Minibinder variants against RecR

The target is recombination protein RecR from unclassified Candidatus Omnitrophota.

Target sequence: MPGIGRKSAERIAFYILEMPSADVLKLSSSIQRVKKELFHCRICNNLSDSELCSICRKPSRKRTTICVVENPRDIEAIEKSGVYEGLYYVLWGAISPLQGIAPEDLKIGKLISYLRSGKIKEIIIATNFTPEGESTAFFLRKKIADLKLNIKLTRLSQGIPTGSSLEYLDEATIGRAIELRR

Starting minibinder: SNRLDQKDFALTVLTNDRVGKKDPEKQKRLKEIRKEIEENADDEEKLFKLLIELFEIYIEAKQ

All structures and binding outcomes here are computed, and none has been measured.

1. The first mutant carries D5E, L14R and E38K, and predicted binding is reduced. In the parent, binder L14 rests against target S48, E38 forms a salt bridge with target R73, and D5 only grazes that arginine. The mutant cannot be placed reliably on the target. A lysine at position 38 may repel R73, but the replacements are not tested separately. The starting design remains the parent.

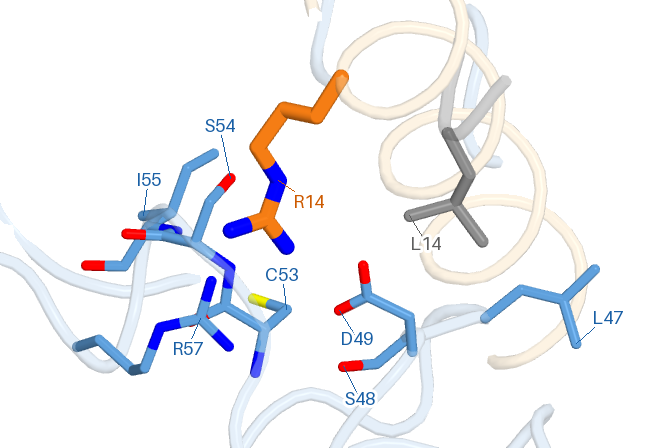
L14R overlaid on the parent's pose near target L47, S48 and D49, with the old side chain gray, the new one orange and target residues blue. Only one of the repeated predictions is pictured each time, with dashes for its possible hydrogen bonds; the description keeps to bonds found in a majority of the models.

2. With K7M, R34E and I59V, predicted affinity rises. Binder M7 keeps the lysine's contact with target W92 and also reaches L47, plausibly a better match for these nonpolar side chains. V59 stays against target S30 and R33 but loses V34. The binder gives up its salt bridges from R34 to target E76 and from E38 to target R73, while its F48 gains target M1 and its E44 gains a hydrogen bond to the target's G5 backbone. No single replacement can be credited, and all three carry forward in the new parent.

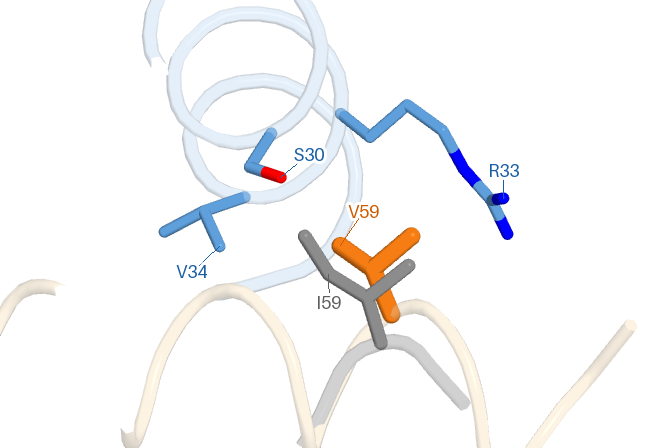
I59V beside target S30, R33 and V34.

3. Combining M7Y, E44P and E45V sharply reduces predicted binding. The parent's M7 lies against target L47 and W92, its E44 hydrogen-bonds to target S8 and the G5 backbone, and its E45 touches target R11. No dependable complex emerges for the mutant. Losing both glutamates may weaken the hold of binder helix 3, though the cause is not isolated. The parent stays.

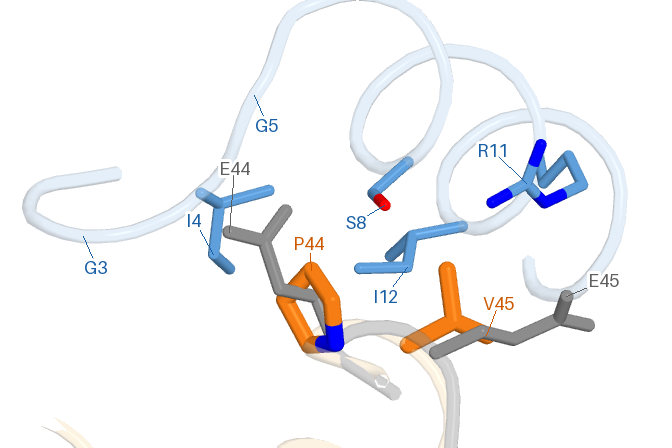
E44P and E45V overlaid on the parent's pose near target G5, S8 and R11.

4. F9R, V59L and E60L together are computed to be strongly unfavorable. Binder F9 normally covers target P72, R73 and E76, V59 meets target S30 and R33, and E60 only brushes target K26. The mutant's placement is uncertain. Putting an arginine in place of the ring next to target R73 could cost packing and add repulsion, but the leucines may also contribute. None is kept.

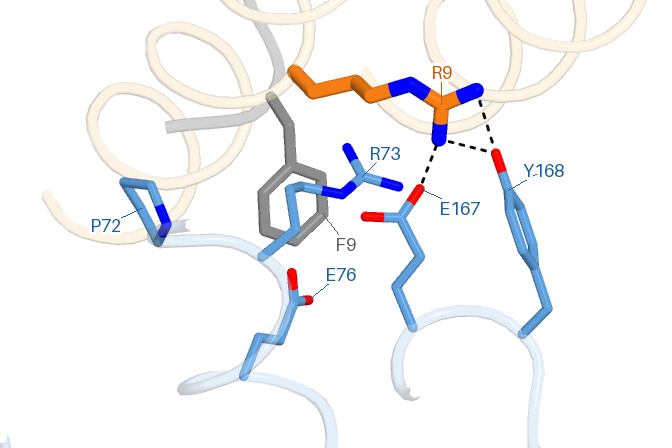
F9R near target P72, R73 and E76.

5. A10Y alone causes a large fall in predicted affinity. The parent's alanine sits against target L47 and P72, and with tyrosine the model finds no convincing binding mode. A broad, rigid ring probably does not fit between those residues. The parent keeps its alanine.

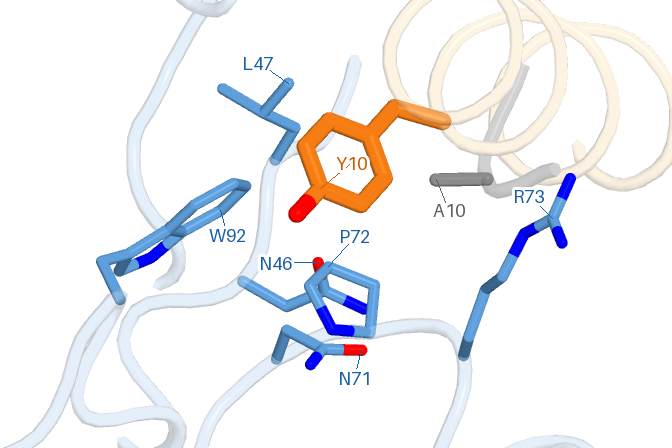
A10Y among target N46, L47, P72 and W92.

6. For A10E, L14K and Y58L, predicted affinity decreases steeply. In the parent, binder A10 contacts target L47 and P72, L14 contacts target L47 and S48, and Y58 contacts target L38. The mutant has no reliable docking arrangement. Placing charges against nonpolar L47 is a likely cost, and the smaller residue at position 58 may add to it. The mutant is dropped.

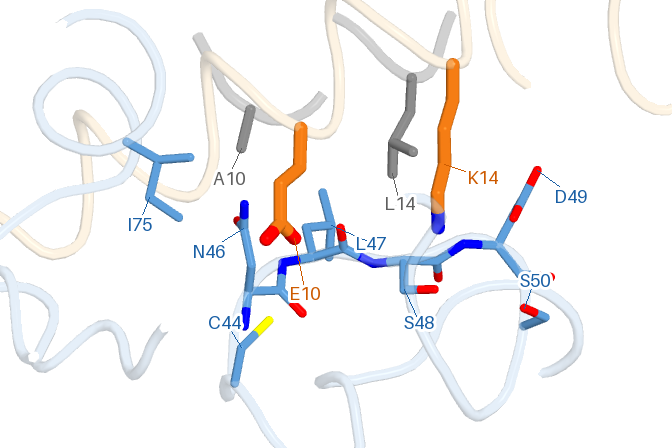
L14K and A10E overlaid on the parent's pose near target N46, L47 and S48.

7. The single replacement R3L is expected to reduce affinity greatly. Binder R3 makes only glancing contact with target W92, yet the leucine mutant no longer settles into a credible complex. The contacts do not explain so large an effect. R3 is retained.

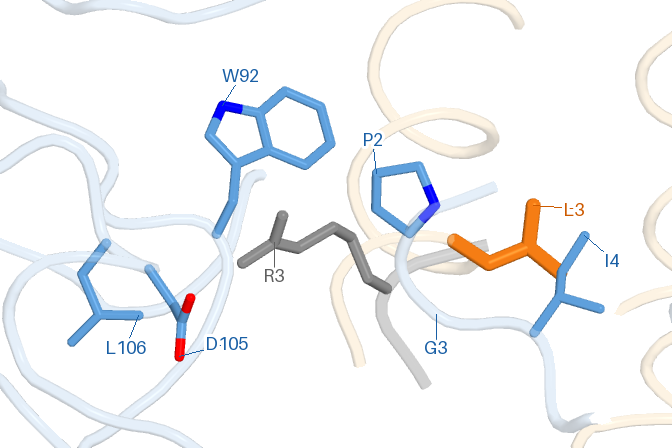
R3L overlaid on the parent's pose near target P2, I4 and W92.

8. With E44D, V59S and E60R, predicted binding is essentially unchanged. The shorter binder D44 preserves the hydrogen bond to target S8, though it no longer reaches I4 or G5. S59 holds target R33 but loses S30. Binder R60 brings a positive charge near target K26, and E34 a negative one near target E76, while I52 gains contact with target Y15. These shifts appear tolerable as a set, but the parent stays.

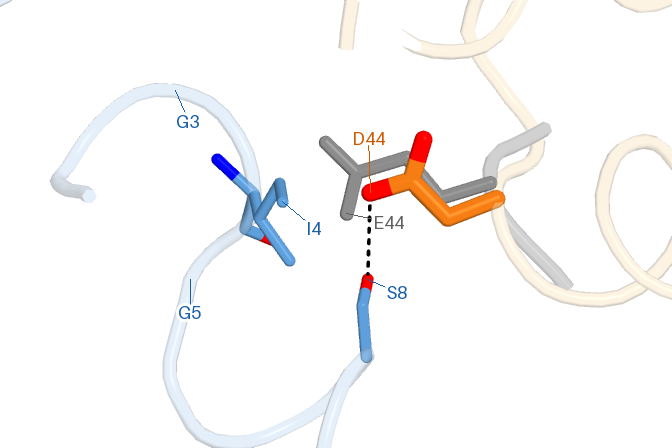
E44D beside target I4, G5 and S8.

9. Q6L, E56M and E60A lower predicted affinity by a wide margin. The parent's Q6 nestles among target N71, P72, R73 and W92 and hydrogen-bonds to the R73 backbone, while its E56 and, faintly, E60 touch target K26. The mutant's position on the target is unresolved. Leucine cannot make the glutamine's side-chain hydrogen bonds, a plausible cause, although the acids near K26 vanish too. Nothing carries forward.

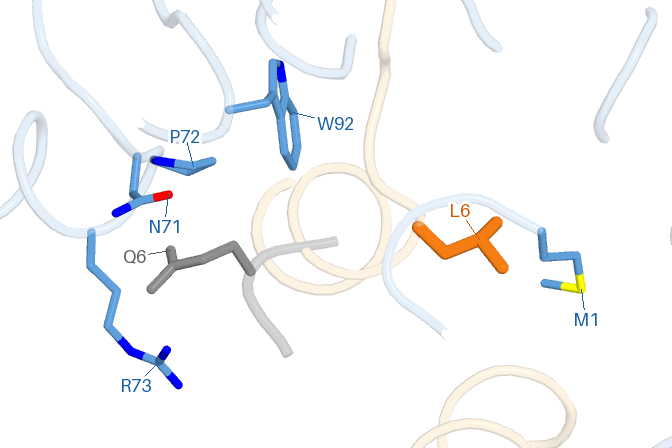
Q6L overlaid on the parent's pose among target N71, P72, R73 and W92.

10. The next mutant has R3H, E44F and E60P, and predicted binding is greatly reduced. Binder R3 and E60 have only marginal contacts, with target W92 and K26 respectively, whereas E44 hydrogen-bonds to target G5 and S8. No trustworthy complex is modelled. Phenylalanine cannot supply those bonds, proline may distort helix 3, and position 3 has already proved sensitive, so the blame cannot be assigned. The parent is kept.

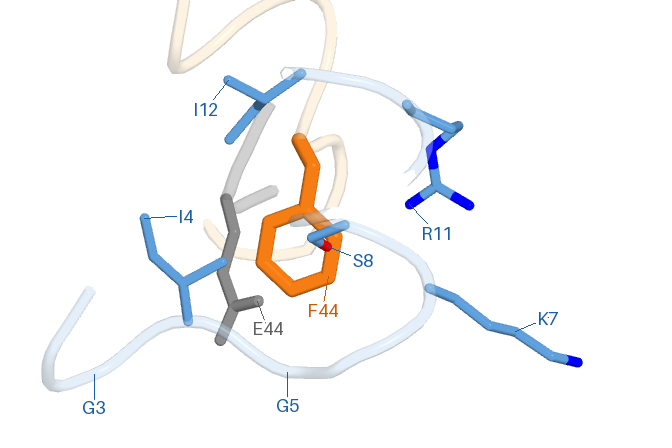
E44F overlaid on the parent's pose near target I4, G5 and S8.

11. M7Y on its own is computed to be favorable. Binder Y7 retains the methionine's contacts with target L47 and W92 and extends to H40, forming a hydrogen bond. A ring tipped with a hydroxyl seems well suited to this nonpolar patch with a polar edge. Elsewhere, binder L11 shifts from target L47 to L38, D5 loses a salt bridge to target R73, and E34 approaches the similarly charged target E76. The loss in mutant 3 therefore probably comes from its helix 3 replacements. This mutant becomes the parent.

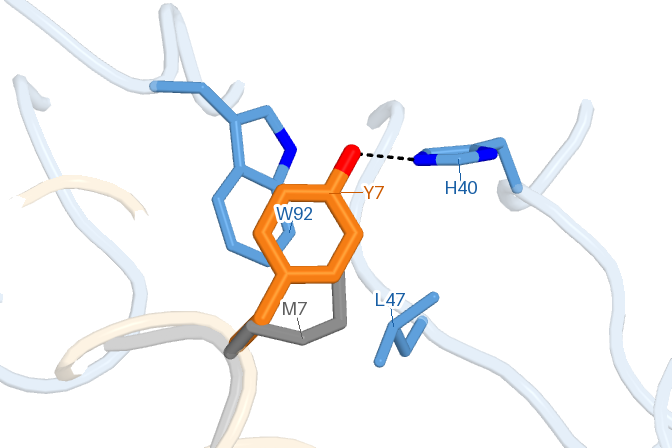
M7Y against target H40, L47 and W92.

12. With A10Q, V13K and T15A, predicted binding is improved. Binder Q10 keeps the alanine's contacts with target L47 and P72, adds N46 and hydrogen-bonds to the L47 backbone. Unlike tyrosine, a flexible, neutral amide can apparently fit here. Binder K13 forms a salt bridge with target E76, where valine had no lasting contact, and position 15 stays off the interface. The binder also regains the bridge from D5 to target R73, and its E34 no longer crowds target E76. The individual contributions are unknown, and all three replacements enter the parent.

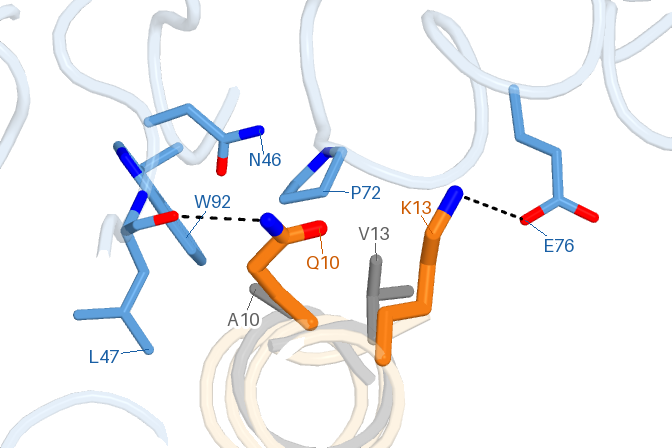
A10Q and V13K near target N46, L47, P72 and E76.

13. Predicted affinity falls heavily with L4M, Y7H and L14F. In the parent, binder L4 touches target I4, Y7 spans target H40, L47 and W92, and L14 lies on target L47 and S48. The mutant lacks a well-defined bound position. Histidine may be too short to stand in for tyrosine, or phenylalanine too bulky at position 14, and the methionine cannot be ruled out. The parent stays.

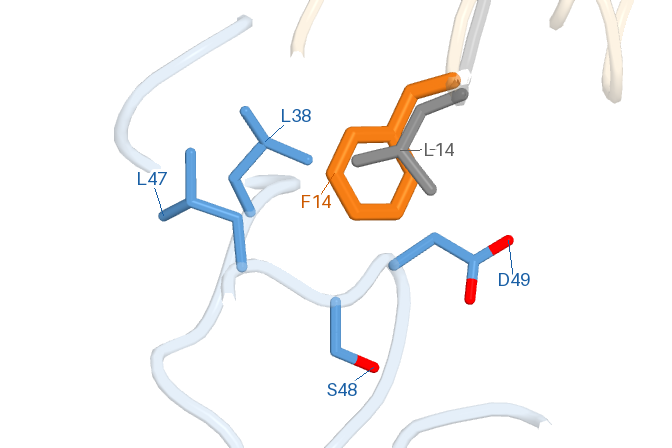
L14F near target L38, L47, S48 and D49.

14. L4F by itself is expected to reduce affinity substantially. The binder's leucine sits against target I4, whereas the phenylalanine only skims target P2. Farther away, binder E56 loses its salt bridge to target K26, and Y58 its hydrogen bond to the target's E37 backbone. The larger ring may shift how the binder is seated, although the local contacts explain little. L4 is retained.

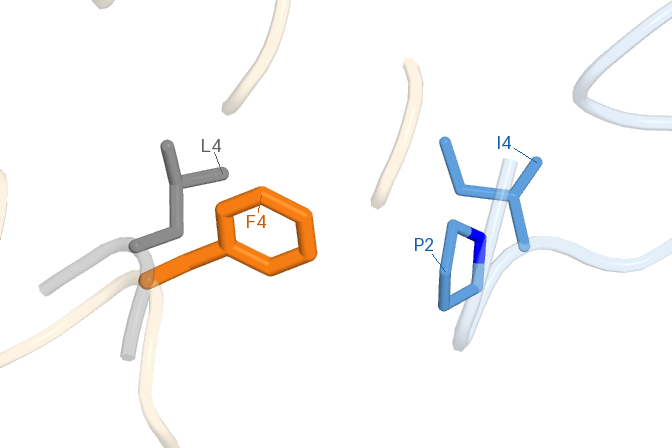
L4F beside target P2 and I4.

15. With F55M, E56I and Y58F, predicted affinity increases. Binder M55 occupies the phenylalanine's place against target I31 and V34. I56 gives up the salt bridge with target K26 but still touches that lysine. F58 loses the hydrogen bond to the target's E37 backbone and lies against E37, L38 and D49, while binder I52 gains target Y15. Better nonpolar packing along helix 3 may outweigh the lost polar bonds, though no replacement is tested alone. All three are adopted.

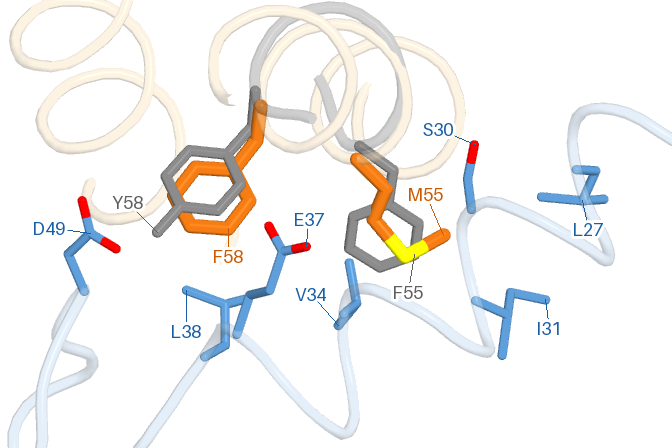
Y58F and F55M near target I31, V34, E37, L38 and D49.

16. K13A, E44P and E45L produce a large decrease in predicted affinity. Binder A13 loses the salt bridge to target E76. P44 still touches target S8 but without the hydrogen bond, and L45 trades the salt bridge with target R11 for nonpolar contact with R11, I12 and Y15. Binder F48 takes over from I52 against target Y15. Here the added packing does not seem to repay the lost polar bonds. The parent is kept.

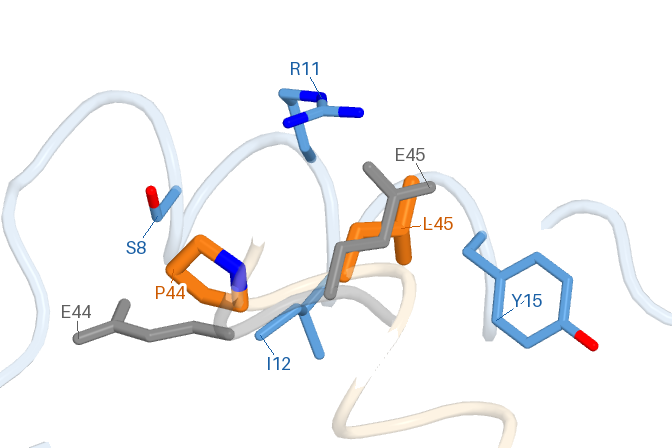
E44P and E45L near target S8, R11, I12 and Y15, with the parent overlaid on the mutant's pose.

17. For R3Q, F9L and E60S, predicted binding is reduced. Binder Q3 gains contact with target W92 and a hydrogen bond to its backbone, but L9 touches only target R73, where the ring also covered P72 and E76. S60 loses the salt bridge to target K26. Binder D5 also loses its bridge to target R73, and Q6 its contact with target P72. Thinner packing around P72 is a reasonable, unisolated explanation. The parent stands.

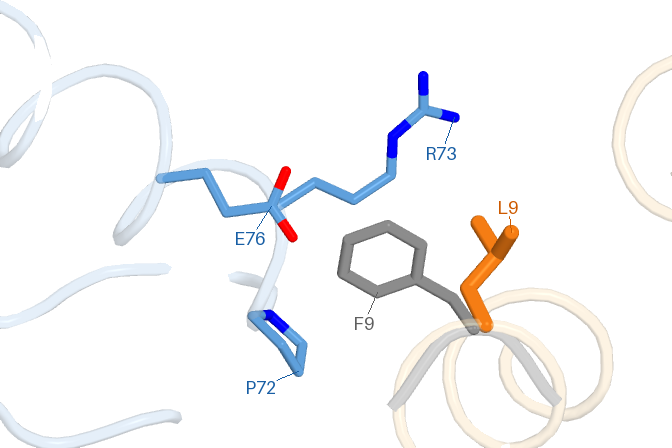
F9L beside target P72, R73 and E76.

The best design is mutant 15. Its complex is modelled with confidence, and its predicted binding is far better than that of the starting design.

Final sequence: SNRLDQYDFQLTKLANDRVGKKDPEKQKRLKEIEKEIEENADDEEKLFKLLIELMIIFVEAKQ

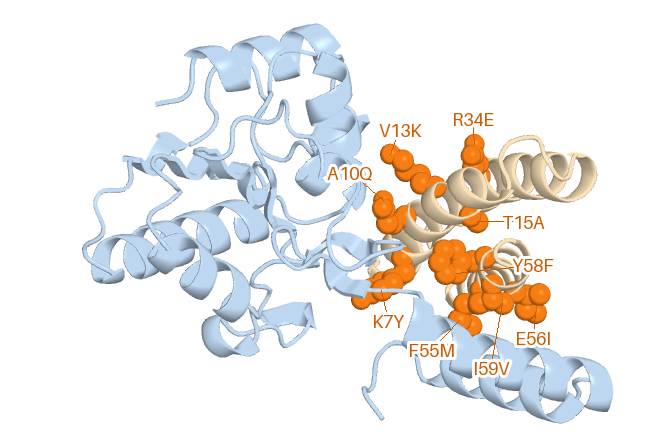
The final complex, with the target pale blue, the binder pale orange and side chains that differ from the start as orange spheres.

The predictions favor a binder that holds RecR with helices 1 and 3. On binder helix 1, the best-supported choice is tyrosine at position 7, which covers target L47 and W92 and hydrogen-bonds to H40. Glutamines at binder positions 6 and 10 bond to the target backbone at R73 and L47. Binder F9 supplies a ring over target P72 and R73, and leucines at binder positions 11 and 14 cover target L38, L47 and S48. Around these, binder D5, K13 and R18 pair with opposite charges on target R73, E76 and E37/D49, respectively.

On binder helix 3, the predictions favor nonpolar side chains at positions 48, 52, 55, 56, 58 and 59, facing target I12, Y15 and I16 and the stretch from K26 to L38. They also favor acids at binder positions 44 and 45, for target S8 and R11.

The clearest things to avoid, each computed to be strongly unfavorable alone, are leucine at binder position 3, phenylalanine at 4 and tyrosine at 10. The predictions also argue against replacing binder Q6, F9 or L14, or removing the acids at 44 and 45, although that evidence comes only from combined replacements.